# A minibinder on the sheet of a DUF4286 protein

The binder covered one face of a β-sheet in a DUF4286 family protein from Anaerolineae, along with the strand at its edge and the tail running on from it. This surface mixes aromatic and aliphatic side chains with polar and charged ones.

Target sequence: MATRPHFIVRMRLDPAYEEAFNHWYNNDYLATLRPIAPLFTDCYRQVSGEGEDKVYLTIYEIKDEASIDEALAVFDREDRQDHRRQWKEWEKKAVKEIDARVFRSHYSW

Starting binder, 76 residues: QLLSPEKAANLEGIARYIYRRYGIKPAIFADEDGEYYFRLSPDRGILFPADADAETIADKFRRFFRENEAELRRRQ

The predicted pose of the binder on its target:
Amino acid sequence: MATRPHFIVRMRLDPAYEEAFNHWYNNDYLATLRPIAPLFTDCYRQVSGEGEDKVYLTIYEIKDEASIDEALAVFDREDRQDHRRQWKEWEKKAVKEIDARVFRSHYSW
Amino acid sequence: QLLSPEKAANLEGIARYIYRRYGIKPAIFADEDGEYYFRLSPDRGILFPADADAETIADKFRRFFRENEAELRRRQ
């Protein structure tokens, strides 16, 4: 079975805002994305490390390689623009490092 | 394509070890720059930089299993 591509957002957060950011991100930003993003077949977060080494990943599974561009376009939709603005405000305040990349299946057994 | 044959073989060996030890069949995903993500469970994995050496790989696996030990045992 072919494995689906992944869009992965890696973040380090300012500890002063971590709890408030995670609350908004999980319960508003991601929660409102789900019903308008059917080409994301899964979305989960994980955290690793402690203190300054703590890193958050948001992993979006995309339906297939042909869908990558269309899936990612959801973030630019007109009905997502309020959340884009909120994200920019949170990013400036709470996000110390961020990187977002698409990963494609390379090996599975 | 994104990984050298030697690096790909090494990662396959690690994947087989994980399967023997934990009953998990990991999947490997790579980006255009050669970073890769080992998905080890439905909601957990390890992100590796493109230039990770063996020590870095071992440290990340050690941290991952330490942090996720209880959840990984439940999957047995």

All structures and outcomes here were computed, and none has been tested in the laboratory. Each mutant was made from the best design so far and compared with it; substitutions always refer to the binder.

## The sheet face and its rim

The first mutant combined Asp33Glu and Glu35Asp. Both original residues formed salt bridges with target Arg101, and Glu35 also lay against target Phe103, close to the like-charged Asp99. The modelled interaction got stronger, and both substitutions were carried forward. Asp35 kept the bridge and the Phe103 contact without crowding Asp99, while Glu33 only grazed Arg101. Less repulsion may be the reason, though the two changes were not separated.

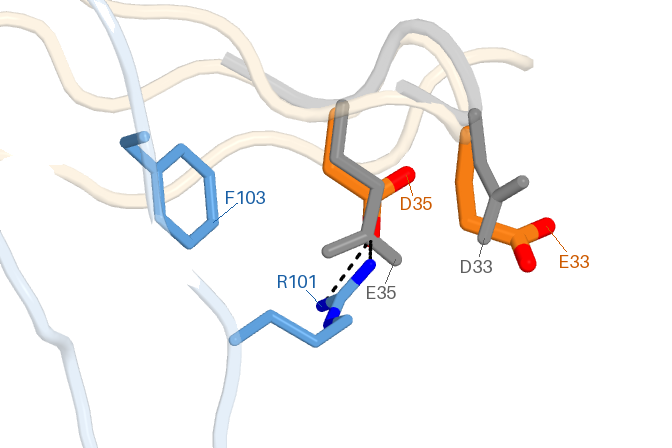
Glu35Asp and Asp33Glu beside target Arg101 and Phe103, with old side chains gray, new ones orange and target residues blue. Throughout, dashed lines are the polar contacts of just the one model drawn; the text follows the consensus of the predictions, so the two can differ.

Leu47Asn replaced a leucine resting on target Arg10, Leu57 and Phe103. It was predicted to impair binding severely, and no reliable complex emerged. A short polar amide probably makes a poor partner for this largely greasy patch.

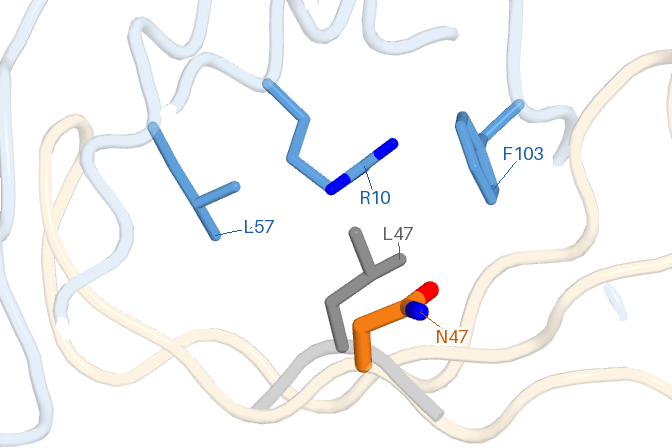
Leu47Asn, overlaid on the earlier pose, with target Arg10, Leu57 and Phe103.

Lys25Gln came together with Tyr37Ile. The lysine touched target Trp109; the tyrosine lay on target His6, Ile8, Leu57 and Ile59 and hydrogen-bonded to Tyr44 and Gln46. This was a far poorer predicted binder, with no dependable placement. Isoleucine lacks both the ring and the hydroxyl, but the lysine substitution may also have contributed.

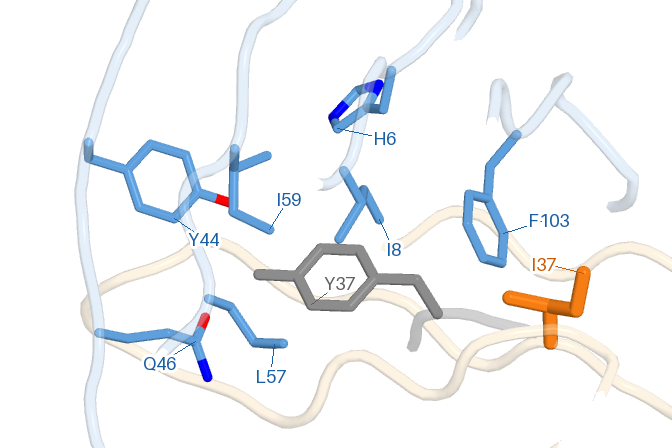
Tyr37Ile, overlaid on the earlier pose, among target His6, Ile8, Tyr44, Gln46 and Ile59.

## The edge strand, the tail and nearby loops

Ala15Arg enlarged a residue in the binder's first helix that just brushed target Tyr107 and Trp109. The mutant was predicted to bind much more weakly. Arginine lay against both rings, but binder Glu12 lost Tyr107 and binder Pro26 lost Trp109, suggesting that the extra bulk disturbed the fit around the tail.

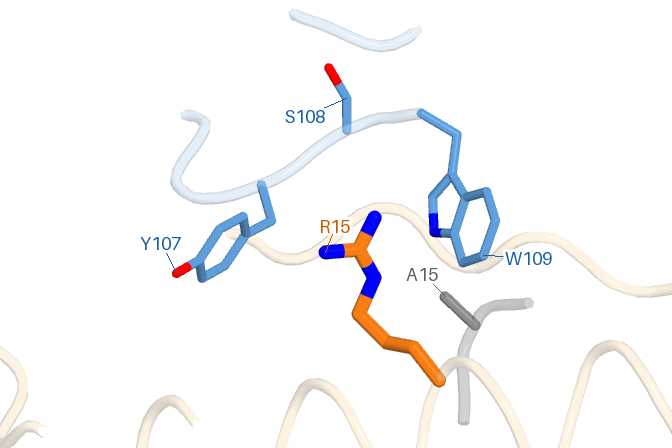
Ala15Arg beside target Tyr107, Ser108 and Trp109.

Phe29Ser was paired with Asp43Glu. The phenylalanine sat among target Ala2, His6, Phe103, Arg104 and Ser105, and the aspartate leaned on target Tyr44. The modelled interaction got far weaker, and the binder's position became uncertain. Removing so well-surrounded a ring is a plausible cause, although the pairing leaves that open.

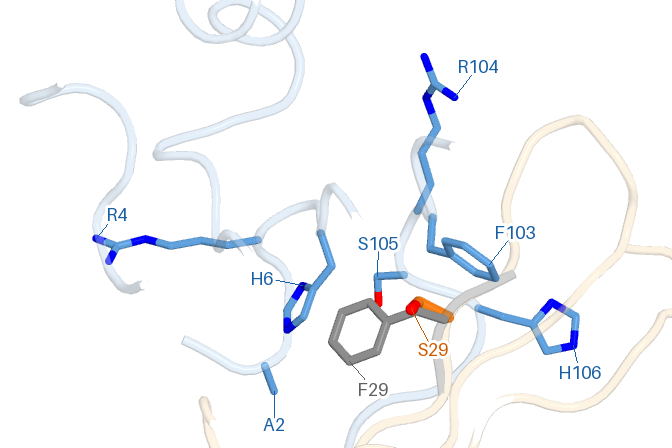
Phe29Ser, overlaid on the earlier pose, with target His6, Phe103, Arg104 and Ser105.

Arg44Glu reversed the charge of a binder residue in only glancing contact with target Tyr44 and Gln46. A much weaker binder was expected, and no convincing pose was found. Such slight contacts do not explain this; the arginine may have offset nearby acids or supported the binder's own fold.

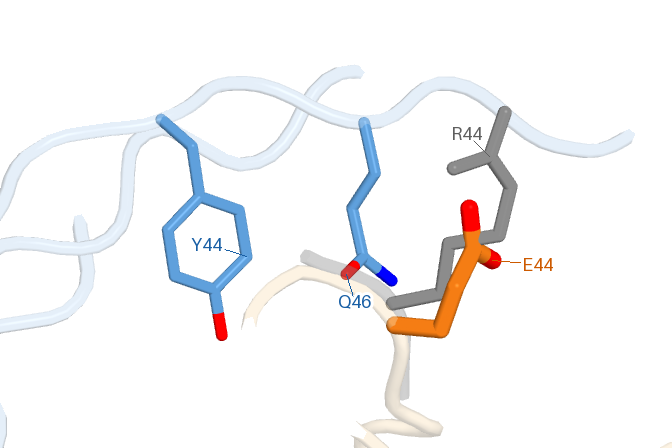
Arg44Glu near target Tyr44 and Gln46.

Lys25Ala and Phe29Tyr changed the lysine on target Trp109 and the ring beside target His6 and Phe103. Together they were predicted to impair binding greatly, leaving no trustworthy complex. The added hydroxyl may not have fitted, or the lysine may have been missed.

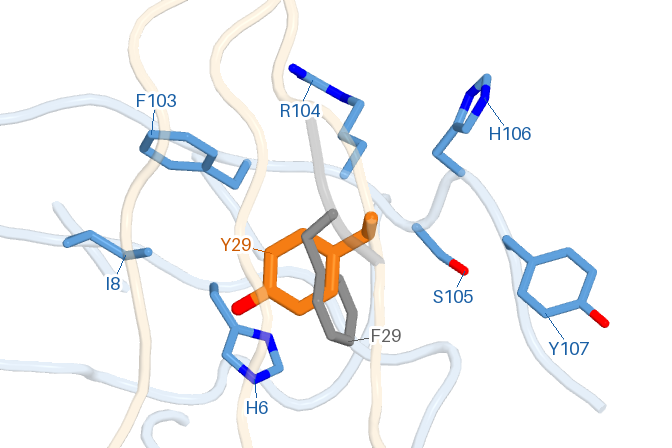
Phe29Tyr, overlaid on the earlier pose, near target His6, Phe103 and Ser105.

Phe29His altered the same ring, this time with Ile28Met. Binder Ile28 touched target His106 and Tyr107 and paired with their backbone, as neighbouring strands do. The result was a far poorer predicted binder that lacked a settled pose. Methionine favors strands less than isoleucine, and histidine is more polar than phenylalanine, so either could have loosened this edge.

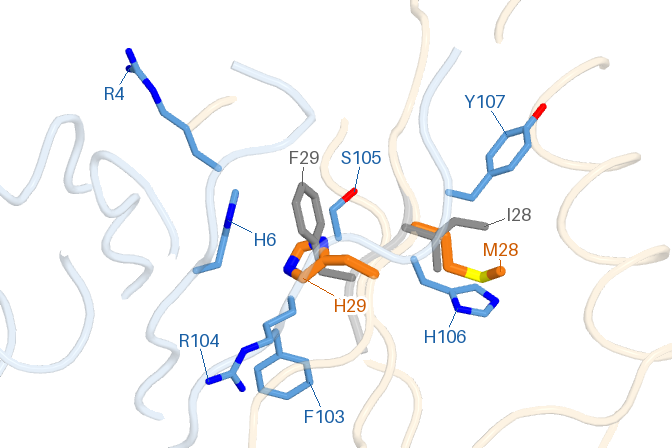
Phe29His and Ile28Met, overlaid on the earlier pose, with target His6, Phe103, His106 and Tyr107.

## Across the sheet and along its borders

Leu3Ile and Tyr37Phe changed a leucine touching target His106 and the tyrosine hydrogen-bonded to target Tyr44 and Gln46. The modelled interaction got weaker. Ile3 still met His106 and Phe37 still covered the hydrophobic patch, but both hydrogen bonds vanished, and binder Arg39 lost its bonds to target Asp42 and Tyr44. The hydroxyl may help organize this polar cluster.

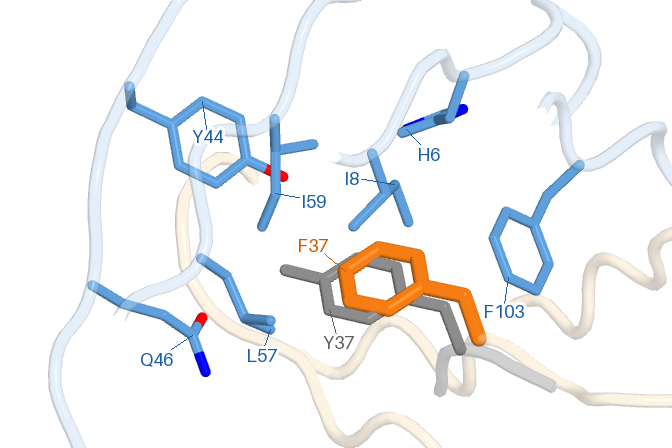
Tyr37Phe among target Ile8, Tyr44, Gln46, Ile59 and Phe103.

Leu47Gln returned to the leucine on target Arg10, Leu57 and Phe103. Much weaker binding was predicted, with no credible docking. Glutamine reaches further than asparagine yet fared similarly, which points to polarity as the problem.

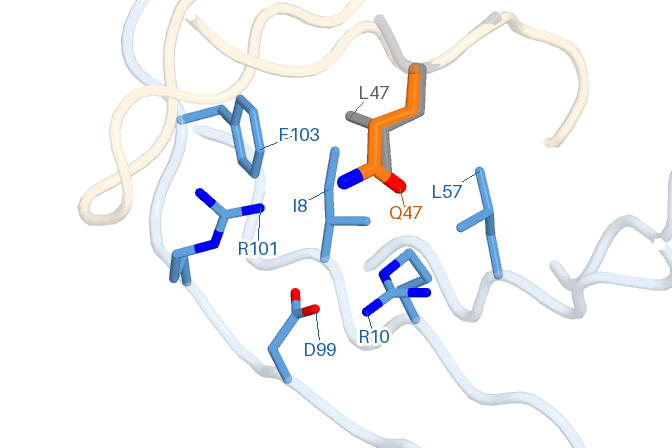
Leu47Gln, overlaid on the earlier pose, with target Arg10, Leu57 and Phe103.

Arg39Met removed an arginine that formed salt bridges with target Asp42 and Glu61 and hydrogen bonds with His6 and Tyr44. This mutant was expected to be a far weaker binder. Methionine merely skimmed His6 and Tyr44, presumably leaving the two acids without a countercharge.

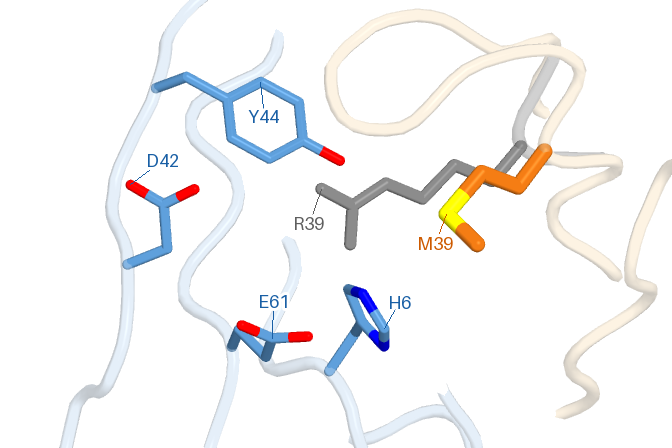
Arg39Met facing target His6, Asp42, Tyr44 and Glu61.

Asp43Glu reappeared alongside Arg63Ala; the old residues touched target Tyr44 and Gly49, respectively. The pair was predicted to impair binding heavily. Glu43 stayed on Tyr44 but approached the like-charged target Asp42, Ala63 made no lasting contact, and binder Tyr37 lost its hydrogen bonds. Repulsion and lost packing may both have mattered.

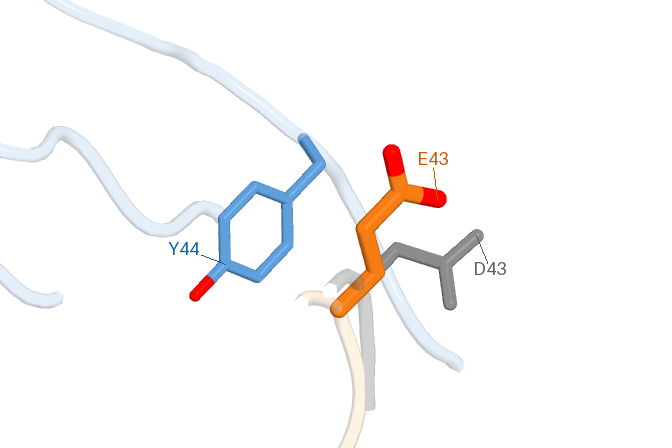
Asp43Glu beside target Tyr44.

Leu3Ile was then made alone, at the leucine against target His106. Predicted binding was essentially unchanged, and the substitution was not kept. Isoleucine had no steady target contact, so this touch seemed dispensable, making Tyr37Phe the likelier cause of the earlier pair's decline.

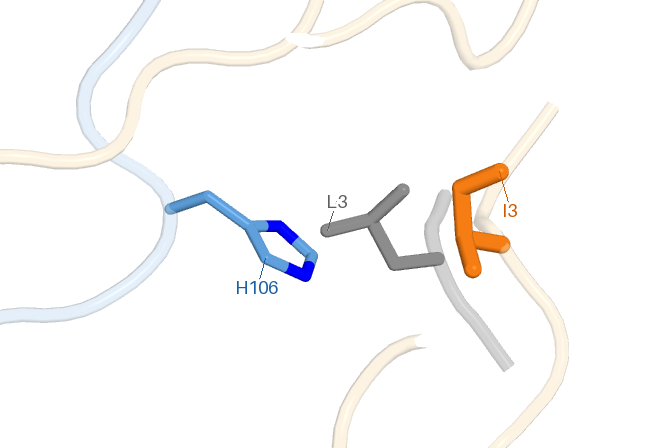
Leu3Ile near target His106.

## The binder's strands

Ala27Phe put a ring where alanine had scarcely reached target Ala2 and Tyr107. It gave a poorer predicted binder. Phenylalanine settled against Ala2, while binder Glu12 lost Tyr107; the small gain perhaps did not pay for accommodating the ring.

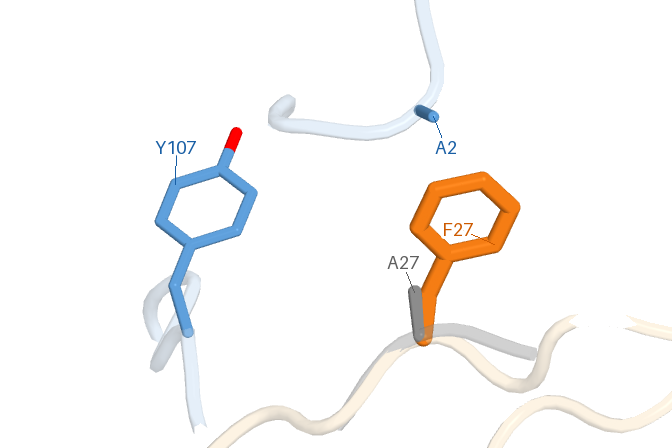
Ala27Phe with target Ala2 and Tyr107.

Asp31Ser replaced an aspartate that touched target Phe103 and formed a salt bridge with Arg101. The mutant was predicted to bind more tightly and became the best design so far. Serine kept only Phe103, but binder Glu33 now lay against Arg101, and binder Ala30 and Tyr36 reached target His106. Some contacts went, including the backbone pairing of binder Ile28 with target Tyr107. With Glu33 and Asp35 nearby on the binder, another acid may have been surplus.

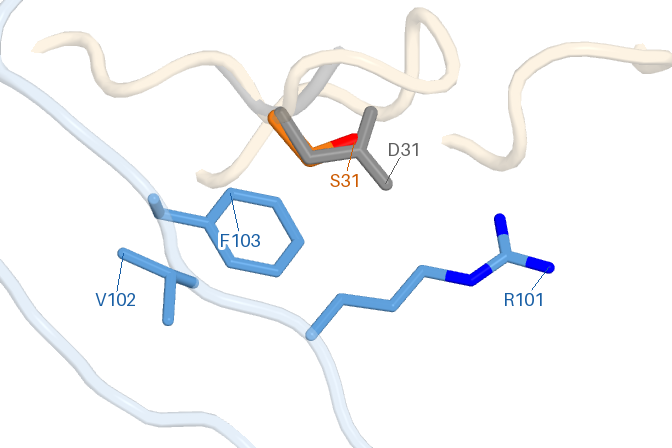
Asp31Ser beside target Arg101, Val102 and Phe103.

Arg44Leu made the binder arginine that grazed target Tyr44 and Gln46 hydrophobic. The modelled interaction got much weaker. Leu44 formed a backbone hydrogen bond to Gln46, but binder Tyr37 and Arg39 lost their hydrogen bonds to Tyr44, and Arg39 its bridge to target Asp42. Taken with the glutamate result, this suggests that the arginine supported the polar cluster indirectly.

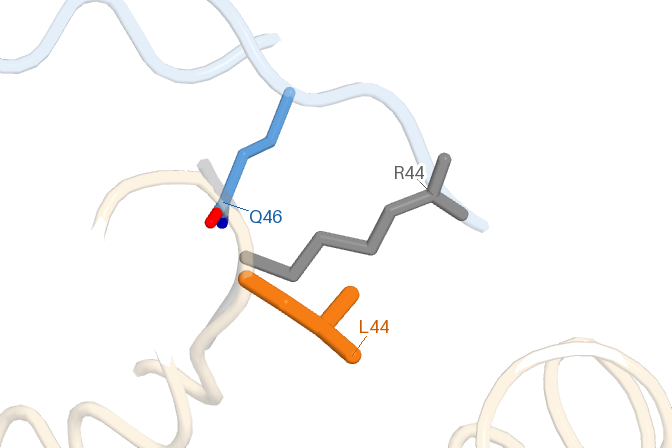
Arg44Leu beside target Gln46.

Phe29Trp and Gly45Ser enlarged both the ring near target His6 and Phe103 and a glycine whose backbone bonded to target Gln46. A far weaker binder was expected. Trp29 added hydrogen bonds to target His6 and the Arg4 backbone, and Ser45 bonded to Gln46, yet binder Tyr37 lost Gln46 and binder Arg39 lost target Asp42. Either substitution may have unsettled those partnerships.

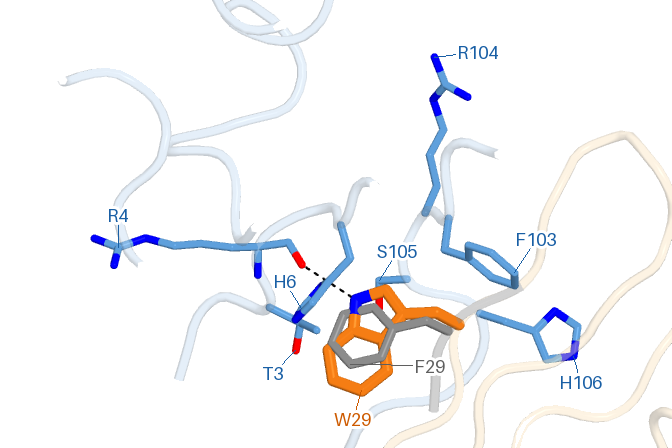
Phe29Trp among target Thr3, Arg4, His6 and Phe103.

Asp35Asn neutralized the aspartate that rested on target Phe103 and bridged to Arg101. It was predicted to impair binding. Asparagine retained only Phe103, and although binder Glu33 took up a salt bridge with Arg101, the charge was apparently better placed at position 35.

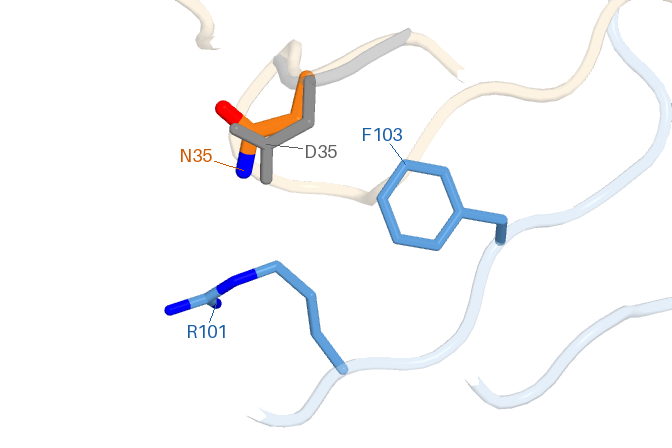
Asp35Asn beside target Arg101 and Phe103.

## The first helix and the target's tail

Tyr19Lys replaced a helix tyrosine lying against target Trp109. This was a better predicted binder, and the substitution was kept. Lysine held no steady target contact. Instead, Trp109 left binder Arg16, Lys25 and Pro26 for Leu3, Leu11 and Ile28, suggesting that removing the tyrosine let it find a more hydrophobic berth.

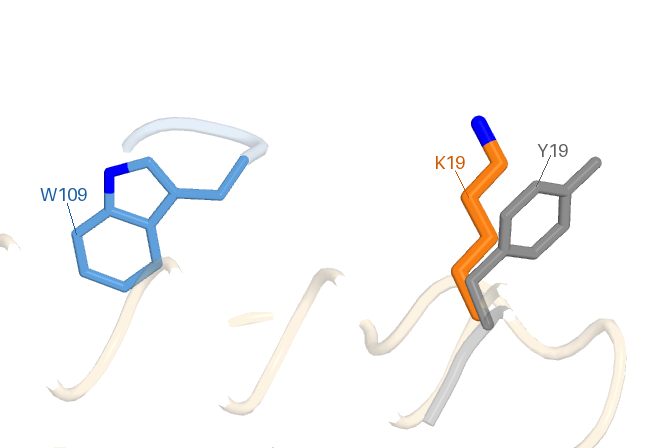
Tyr19Lys and target Trp109.

## What the surface asks of a binder

That mutant was the best overall. Carrying Tyr19Lys, Asp31Ser, Asp33Glu and Glu35Asp, it was a far better predicted binder than the start, with a confidently modelled interface.

Final binder: QLLSPEKAANLEGIARYIKRRYGIKPAIFASEEGDYYFRLSPDRGILFPADADAETIADKFRRFFRENEAELRRRQ

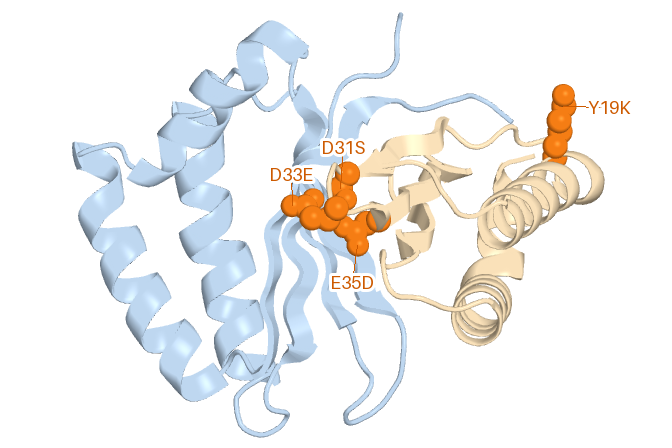
The final complex, with the target pale blue, the binder pale orange and side chains that differ from the start as orange spheres.

The predictions favored a binder strand whose residues 28 and 30 paired with the backbone of target His106 and Arg104. On the sheet, they favored hydrophobic Leu47 against target Leu57 and Phe103, Tyr37 covering target Ile8 and Ile59 while bonding to Tyr44 and Gln46, and Arg39 meeting target Asp42 and Glu61. Binder Phe29 also looked worth keeping, though it was never changed alone.

Near target Arg101, the preferred arrangement was a short acid at binder position 35 and serine at 31. Target Trp109 was best accommodated among the binder's aliphatic side chains, with lysine in place of tyrosine at 19. The predictions argued against polar amides at binder position 47, bulk at 15 or 27, and giving up the arginines at 39 or 44. New contacts generally did not pay when they disrupted the polar cluster around target Tyr44.